# Nanobody variants against the PCI domain of eIF3 subunit M

The target was the PCI domain of eukaryotic translation initiation factor 3 subunit M from Chaetomium globosum. The site was a largely helical surface where charged side chains surrounded a few hydrophobic ones.

Target sequence: DDEDSYRYLIKAIATFGREDQDEITSEEAQKLSLKAVRLAISHPARFDFQDLRILPSVQALGDSHPVYSQLLDIFIEQDLEDYNDFKDEHEGWVEKEKLDNEKLQRKMRLLTFASLAASTPNREIPYANIAKALQIPSEEVEMWTIDVVRAKLVEGRLSQQQKVFLVHRTTY

Starting nanobody (VHH, 116 residues): QLQLVESGGGLVQAGGSLRLSCTASGSASRMGWFRQGPGKEREFVAVIYWDDGSTYYVDSVKGRFTISRDNAKNTLYLQMNSLKSEDTAVYYCAARSLVKLTKFYWGKGTRVTVSS

Computed backbone of the complex, before any changes:
Amino acid sequence: DDEDSYRYLIKAIATFGREDQDEITSEEAQKLSLKAVRLAISHPARFDFQDLRILPSVQALGDSHPVYSQLLDIFIEQDLEDYNDFKDEHEGWVEKEKLDNEKLQRKMRLLTFASLAASTPNREIPYANIAKALQIPSEEVEMWTIDVVRAKLVEGRLSQQQKVFLVHRTTY
Amino acid sequence: QLQLVESGGGLVQAGGSLRLSCTASGSASRMGWFRQGPGKEREFVAVIYWDDGSTYYVDSVKGRFTISRDNAKNTLYLQMNSLKSEDTAVYYCAARSLVKLTKFYWGKGTRVTVSS
Repeated sequence: DDEDSYRYLIKAIATFGREDQDEITSEEAQKLSLKAVRLAISHPARFDFQDLRILPSVQALGDSHPVYSQLLDIFIEQDLEDYNDFKDEHEGWVEKEKLDNEKLQRKMRLLTFASLAASTPNREIPYANIAKALQIPSEEVEMWTIDVVRAKLVEGRLSQQQKVFLVHRTTY
Repeated sequence: QLQLVESGGGLVQAGGSLRLSCTASGSASRMGWFRQGPGKEREFVAVIYWDDGSTYYVDSVKGRFTISRDNAKNTLYLQMNSLKSEDTAVYYCAARSLVKLTKFYWGKGTRVTVSS
């Protein structure tokens, strides 16, 4: 079971450094931490990375594997434009690491929508703003929005008359 | 490349019913219907998610239109009841594949005309 395997992995990583702080940067801690990051960002239904972010061995990746650490930060607190800039800065790296860009880009679009919804003070997001933030054609706005609602990242309704998404609640 | 072929459009009187079909050449994660009325932009009508069968509709068609699927035939349906003149449009089938998660595929459309 993928969820059980991920939870076990998180627990295993959490044990590094209990008796010897040098374990946090060990080769084994690095391997398990990288595996956890790769699984978390690729999983189609995982949108909260706090359990991963707080692990000392994962934080230590900032020194040993700075490109992976940068990518995790993008999924935690940045948006689709930052992911595209990352791909331009590290051309070919996603493919070299055997990560699936289609999965990562989809998730970044969903997370970017959630951030846009959370930061929209009057709770009305114009379709044009959605298309711009997600970097999609305007005719795809409604289906992408429904994807975000189905993922339970936001609650709300589409208004075709006003060409807005009416935000009722945000989760992430 | 996922190919989508719509059928079932035609002329119908207001208050009548019509059923649209869309056959897909491969597996999709979700399929839906959009429409483009005269002088309007293409807009969402309904979607069904292939994994759990959940559906979403635009408010203007709720209670009148029903989206459904036949997994064995890779076919999407839109049952349209209580049709109104404002439902006159070219109806397009749309899908997102299981492989290209960010790409939409579109059919060529089927025309529905609702006469008063």

Structures and binding effects were all computed, and no binder was made or tested. Numbering is sequential along each chain and follows no antibody scheme. Each candidate was compared with its parent sequence, the best binder design up to that point.

## 1. p.Arg30His and p.Tyr49Asn

Of the parent sequence and this candidate, the better predicted binder was by far the parent. Binder Arg30 had formed a salt bridge with target Asp147, while binder Tyr49 had hydrogen-bonded to it and rested against target Ile146 and Arg150. The candidate could not be placed reliably, possibly because the shorter side chains failed to reach this helix.

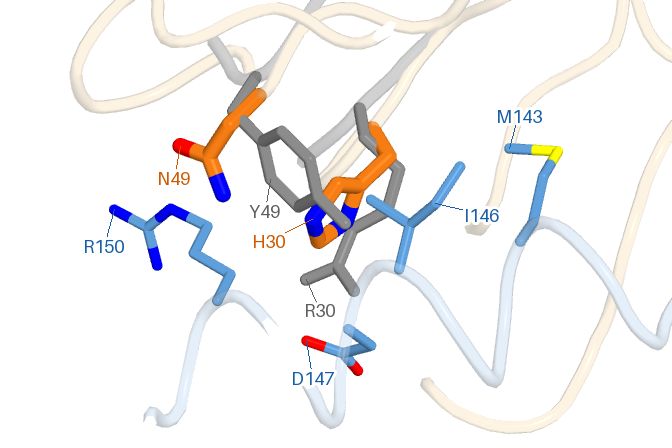
Edits p.Arg30His and p.Tyr49Asn near target Met143, Ile146, Asp147 and Arg150, with old side chains gray, new ones orange and target residues blue. Here and below, any dashes link polar atoms that lie close in one sampled model; the text follows the consensus of the predictions, so the two can differ.

## 2. p.Leu98Ile and p.Leu101Ile

When these edits were introduced, predicted binding improved, and both were carried forward. Binder residue 98 had no stable target contact in either form. Binder Ile101, like leucine, lay against target Glu102, Lys103 and Arg106 and kept its backbone hydrogen bond to Glu102. Binder Thr102 gained packing against that glutamate, but the contacts otherwise explained little.

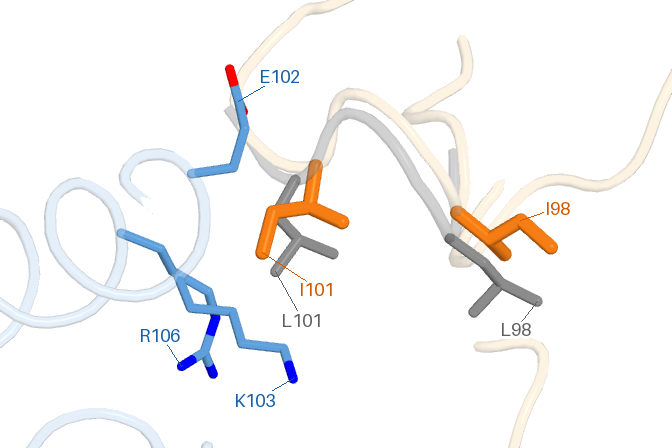
Edits p.Leu98Ile and p.Leu101Ile, with target Glu102, Lys103 and Arg106.

## 3. p.Ile101Ser and p.Phe104Tyr

Relative to the parent sequence, these edits gave a poorer predicted binder. Binder Ser101 hydrogen-bonded to target Glu102 but lost isoleucine's packing. Binder Tyr104 kept phenylalanine's contacts, although binder Arg96 and Thr102 came away from target Trp144. Serine probably offered too little nonpolar surface to the carbon stems of the target's charged side chains.

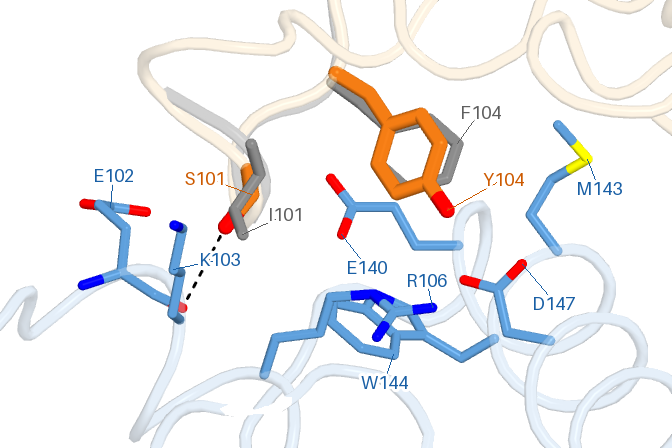
Edits p.Ile101Ser and p.Phe104Tyr, with target Glu102, Arg106, Met143 and Trp144.

## 4. p.Tyr49Val and p.Phe104Ile

With these edits, modelled binding went down sharply. Binder Val49 still touched target Arg150 but, lacking tyrosine's ring and hydroxyl, lost target Ile146 and Asp147. Binder Ile104 retained target Glu140 and Met143 but no longer reached Trp144. Binder Phe44 also lost its backbone hydrogen bond to target Glu142, suggesting a wider disturbance.

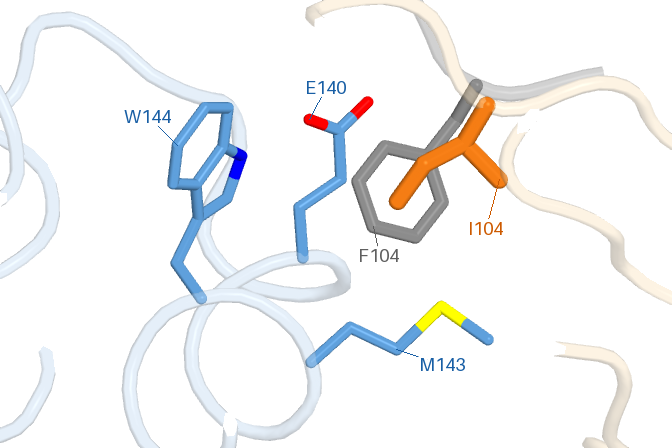
Edit p.Phe104Ile beside target Glu140, Met143 and Trp144.

## 5. p.Ile101Pro and p.Phe104Leu

These edits were expected to leave the complex about as strong as before, and the parent sequence was kept. Binder Pro101 stayed against target Glu102 and Arg106, giving up isoleucine's backbone hydrogen bond and its contact with target Lys103. Binder Leu104 lost target Trp144. These interactions appeared dispensable, or were offset by new packing of binder Lys100 against target Glu102.

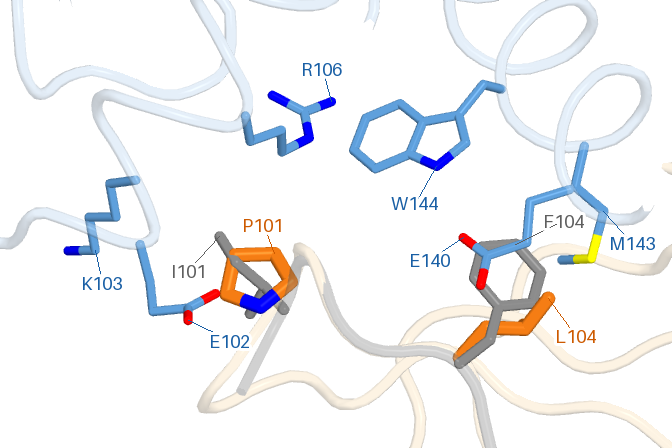
Edits p.Ile101Pro and p.Phe104Leu, with target Glu102, Lys103, Arg106 and Trp144.

## 6. p.Arg96Tyr and p.Ile101Lys

This candidate was a predicted regression from the parent sequence. Binder Tyr96 remained against target Trp144 but could not replace arginine's salt bridge to target Asp147. Binder Lys101 only grazed target Glu102, losing isoleucine's packing and backbone hydrogen bond. A positive charge may have been poorly suited to a position beside target Lys103 and Arg106.

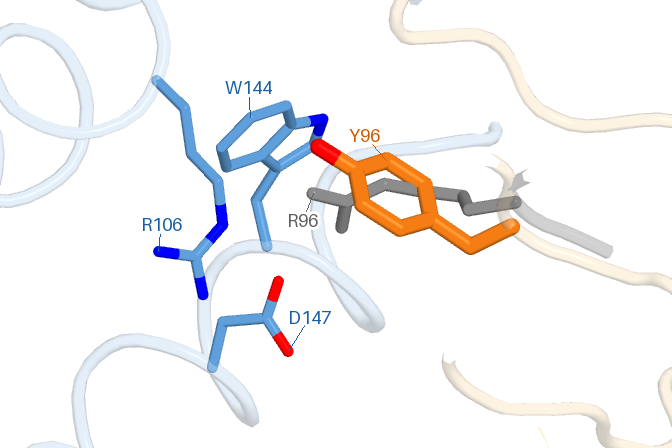
Edit p.Arg96Tyr beside target Arg106, Trp144 and Asp147.

## 7. p.Asp52Trp and p.Phe104Lys

Between this candidate and the parent sequence, the prediction strongly preferred the parent. No dependable bound arrangement emerged. Tryptophan removed the charge that had paired binder Asp52 with target Arg150, and lysine put a charge where binder Phe104 had covered target Met143 and Trp144. Either change could have been responsible.

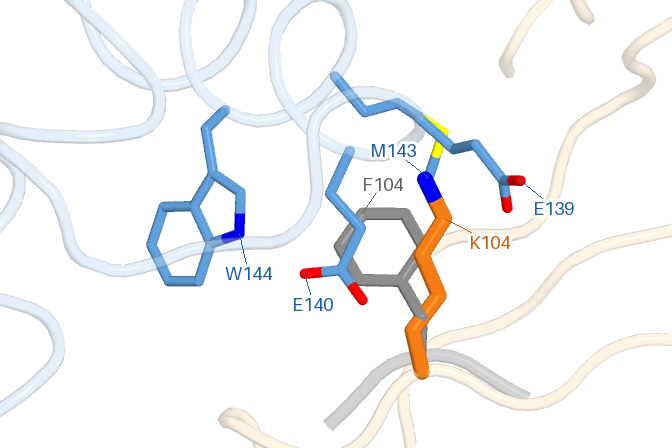
Edit p.Phe104Lys superimposed on the parent's pose, with target Glu140, Met143 and Trp144.

## 8. p.Arg30His and p.Thr102Arg

When these edits entered the parent sequence, computed binding held roughly steady, and neither was retained. Binder His30 kept target Met143 but lost the salt bridge to Asp147, a tolerated change that pointed to p.Tyr49Asn as the likelier problem in candidate 1. Binder Arg102 exchanged threonine's packing against target Arg106 and Trp144 for a salt bridge to target Glu102 and a hydrogen bond to Gln105. Repulsion from nearby target Arg109 may have offset those gains.

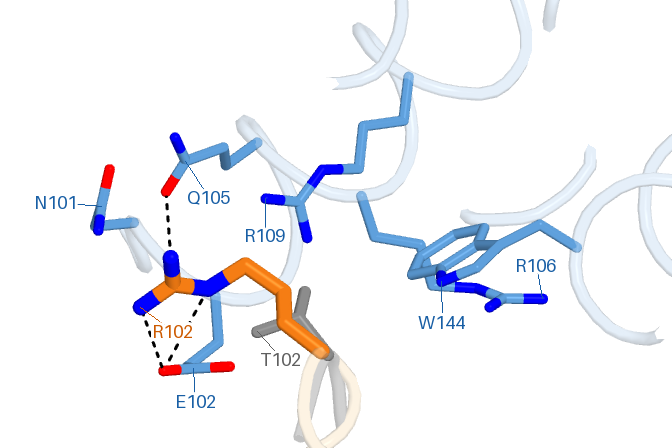
Edit p.Thr102Arg among target Glu102, Gln105, Arg106, Arg109 and Trp144.

## 9. p.Arg30Ser and p.Phe104Thr

Compared with the parent sequence, these edits made a better predicted binder, and both were carried forward. Binder Ser30 lacked arginine's salt bridge to target Asp147 and only brushed Met143. Binder Thr104 gave up target Met143 and Trp144 but gained a hydrogen bond to Glu140. A small hydroxyl-bearing residue plausibly suited this acidic edge, although neither edit was examined alone.

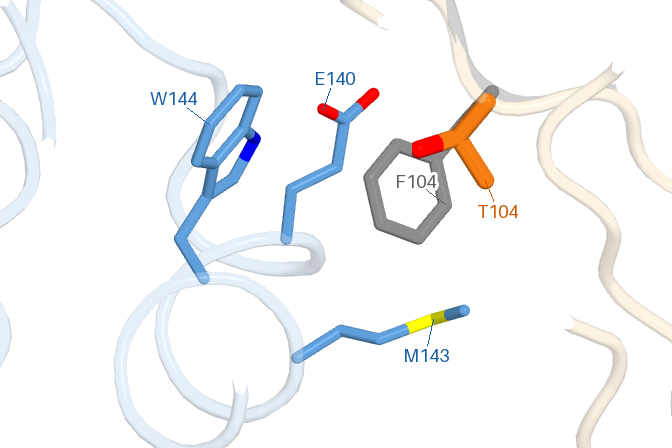
Edit p.Phe104Thr beside target Glu140, Met143 and Trp144.

## 10. p.Tyr49Gly and p.Thr102Pro

Predicted binding fell steeply with these edits, and the nanobody's placement became uncertain. Glycine removed the binder Tyr49 side chain that had engaged target Ile146, Asp147 and Arg150. Proline, with neither a backbone NH nor a hydroxyl, probably could not reproduce the hydrogen bonds from binder Thr102 to target Glu102.

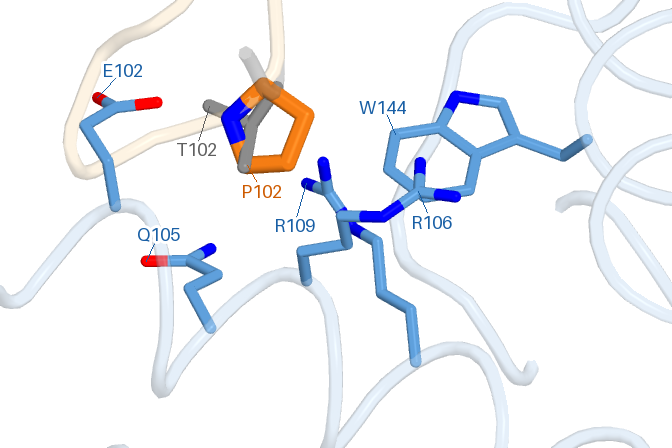
Edit p.Thr102Pro superimposed on the parent's pose, with target Glu102, Gln105, Arg106 and Trp144.

## 11. p.Lys100His and p.Thr102Arg

These edits were expected to weaken the complex. Binder residue 100 made only marginal contact in either form. Binder Arg102 replaced threonine's side-chain hydrogen bond to target Glu102 with a salt bridge, but again approached target Arg109. Binder Phe44 lost its backbone bond to target Glu142, and binder Thr104 its packing against target Glu140. Because Arg102 had been tolerated in candidate 8, repulsion alone seemed an incomplete explanation.

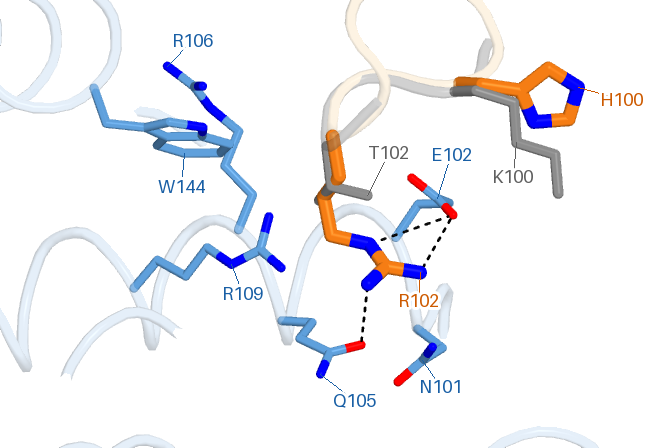
Edits p.Lys100His and p.Thr102Arg, with target Glu102, Gln105 and Arg109.

## 12. p.Arg96Asn and p.Ile101Thr

This candidate represented a large computed regression from the parent sequence. Binder Asn96 lost arginine's salt bridge to target Asp147 and its close fit against Met143 and Trp144. Binder Thr101 merely skimmed target Glu102 and Arg106, where isoleucine had sat firmly. The hydrogen bond from binder Thr104 to target Glu140 also disappeared, suggesting that the whole loop had loosened.

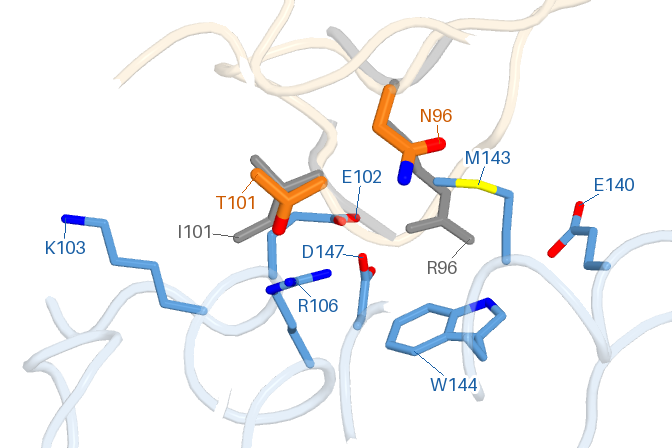
Edits p.Arg96Asn and p.Ile101Thr, with target Glu102, Arg106, Trp144 and Asp147.

## 13. p.Arg96Val and p.Thr102Asn

Of this candidate and the parent sequence, neither was predicted to bind clearly better, so the parent remained. Binder Val96 lost all of arginine's stable contacts. Binder Asn102 preserved threonine's hydrogen bonding to target Glu102 and added bonds to target Arg109 and the Arg106 backbone. Either these compensated, or binder Arg96 mattered less than its contacts implied.

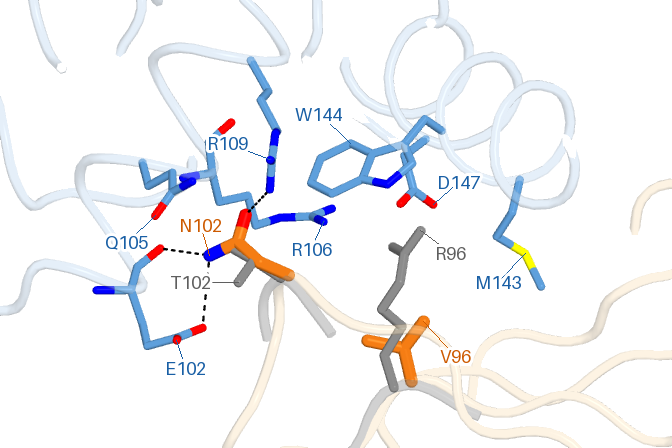
Edits p.Arg96Val and p.Thr102Asn, with target Glu102, Arg106, Arg109 and Asp147.

## 14. p.Ser30Gly and p.Thr102Glu

On introduction of these edits, modelled binding declined greatly. Binder Gly30 lost only a faint contact with target Met143. The binder's new glutamate formed a salt bridge with target Arg109 but lost threonine's hydrogen bonds to target Glu102, perhaps through repulsion between the acids. Binder Ser54 also lost its hydrogen bond to target Arg150. Added flexibility from glycine could have contributed.

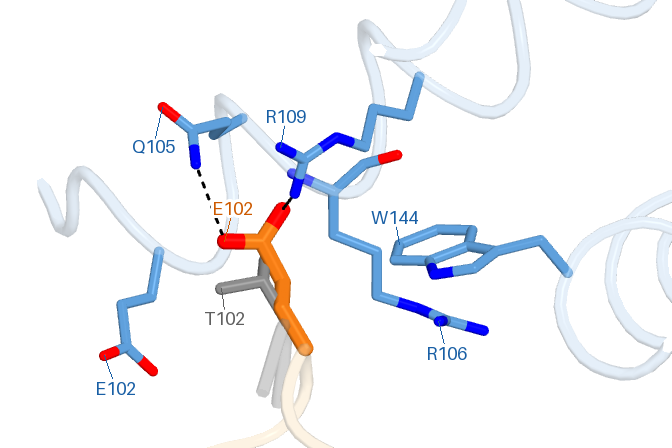
Edit p.Thr102Glu among target Glu102, Gln105, Arg106 and Arg109.

## 15. p.Val99Glu and p.Ile101Pro

Relative to the parent sequence, these edits produced a better predicted binder, and both were carried forward. Binder Glu99, like valine, scarcely met target Glu102. Binder Pro101 again rested on target Glu102 and Arg106 without isoleucine's backbone bond. Binder Arg96 gained a salt bridge to target Glu140, while binder Asp59 lost its pairing with target Arg157. Proline may have stiffened the loop favorably, but it had brought no net gain in candidate 5, so the cause remained unresolved.

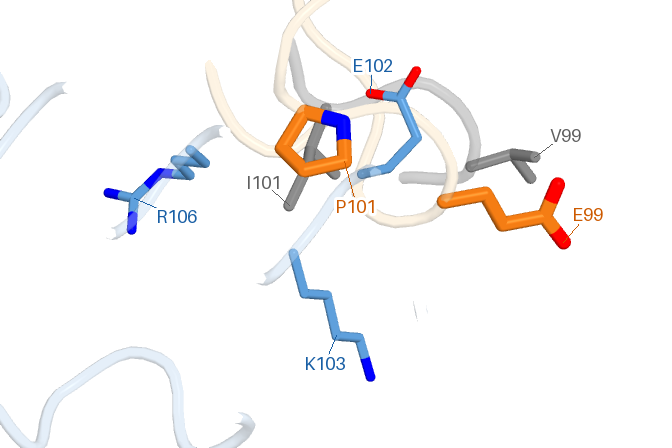
Edits p.Val99Glu and p.Ile101Pro, with target Glu102, Lys103 and Arg106.

## 16. p.Tyr49Val and p.Pro101Gln

With these edits, predicted binding went down. Binder Val49 again kept only target Arg150 among tyrosine's partners, and binder Asp51 lost its salt bridge to that arginine. Binder Gln101 replaced proline's packing with glancing contacts to target Glu102, Arg106 and Trp144. The fit appeared to suffer at both positions.

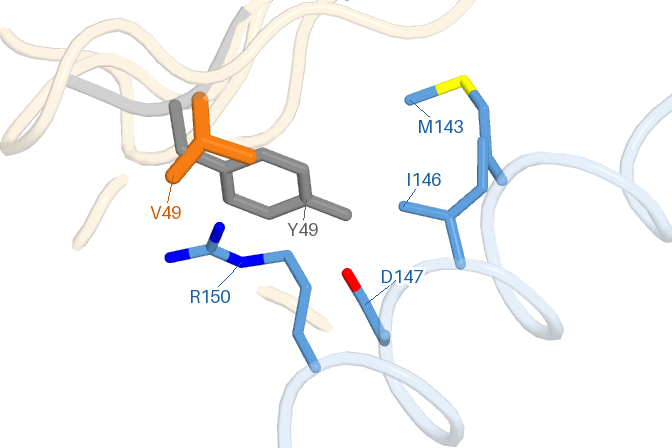
Edit p.Tyr49Val beside target Ile146, Asp147 and Arg150.

## Final design and target preferences

Candidate 15 was the best overall and was predicted to bind far better than the start. It carried p.Arg30Ser, p.Leu98Ile, p.Val99Glu, p.Leu101Pro and p.Phe104Thr.

Final sequence: QLQLVESGGGLVQAGGSLRLSCTASGSASSMGWFRQGPGKEREFVAVIYWDDGSTYYVDSVKGRFTISRDNAKNTLYLQMNSLKSEDTAVYYCAARSIEKPTKTYWGKGTRVTVSS

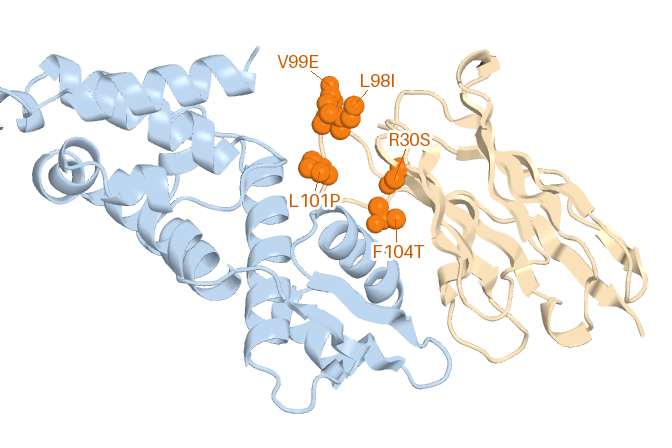
The final complex, with the target pale blue, the binder pale orange and side chains that differ from the start as orange spheres.

Because the edits came in pairs, preferences at single positions were inferred. The predictions favored binder Tyr49, with its ring against target Ile146 and Arg150 and its hydroxyl bonded to Asp147. Around it, binder Asp51 and Asp52 paired with target Arg150, while the unedited binder residues Phe34, Phe44, Val47 and Tyr56 covered the hydrophobic patch at target Met143 and Ile146.

In the binder's long loop, the predictions favored nonpolar proline or isoleucine at 101, against target Glu102 and Arg106, and a compact, neutral hydrogen-bonding residue, threonine or asparagine, at 102. Binder Thr104, introduced alongside Ser30, appeared to suit target Glu140. Binder Arg96 bridged target Glu140 and Asp147, though valine was tolerated there together with binder Asn102.

The predictions disfavored replacing binder Tyr49 or putting polar or charged side chains at 101. Glutamate or proline at binder position 102, lysine at 104 and tryptophan at 52 also looked best avoided, although each appeared in only one candidate.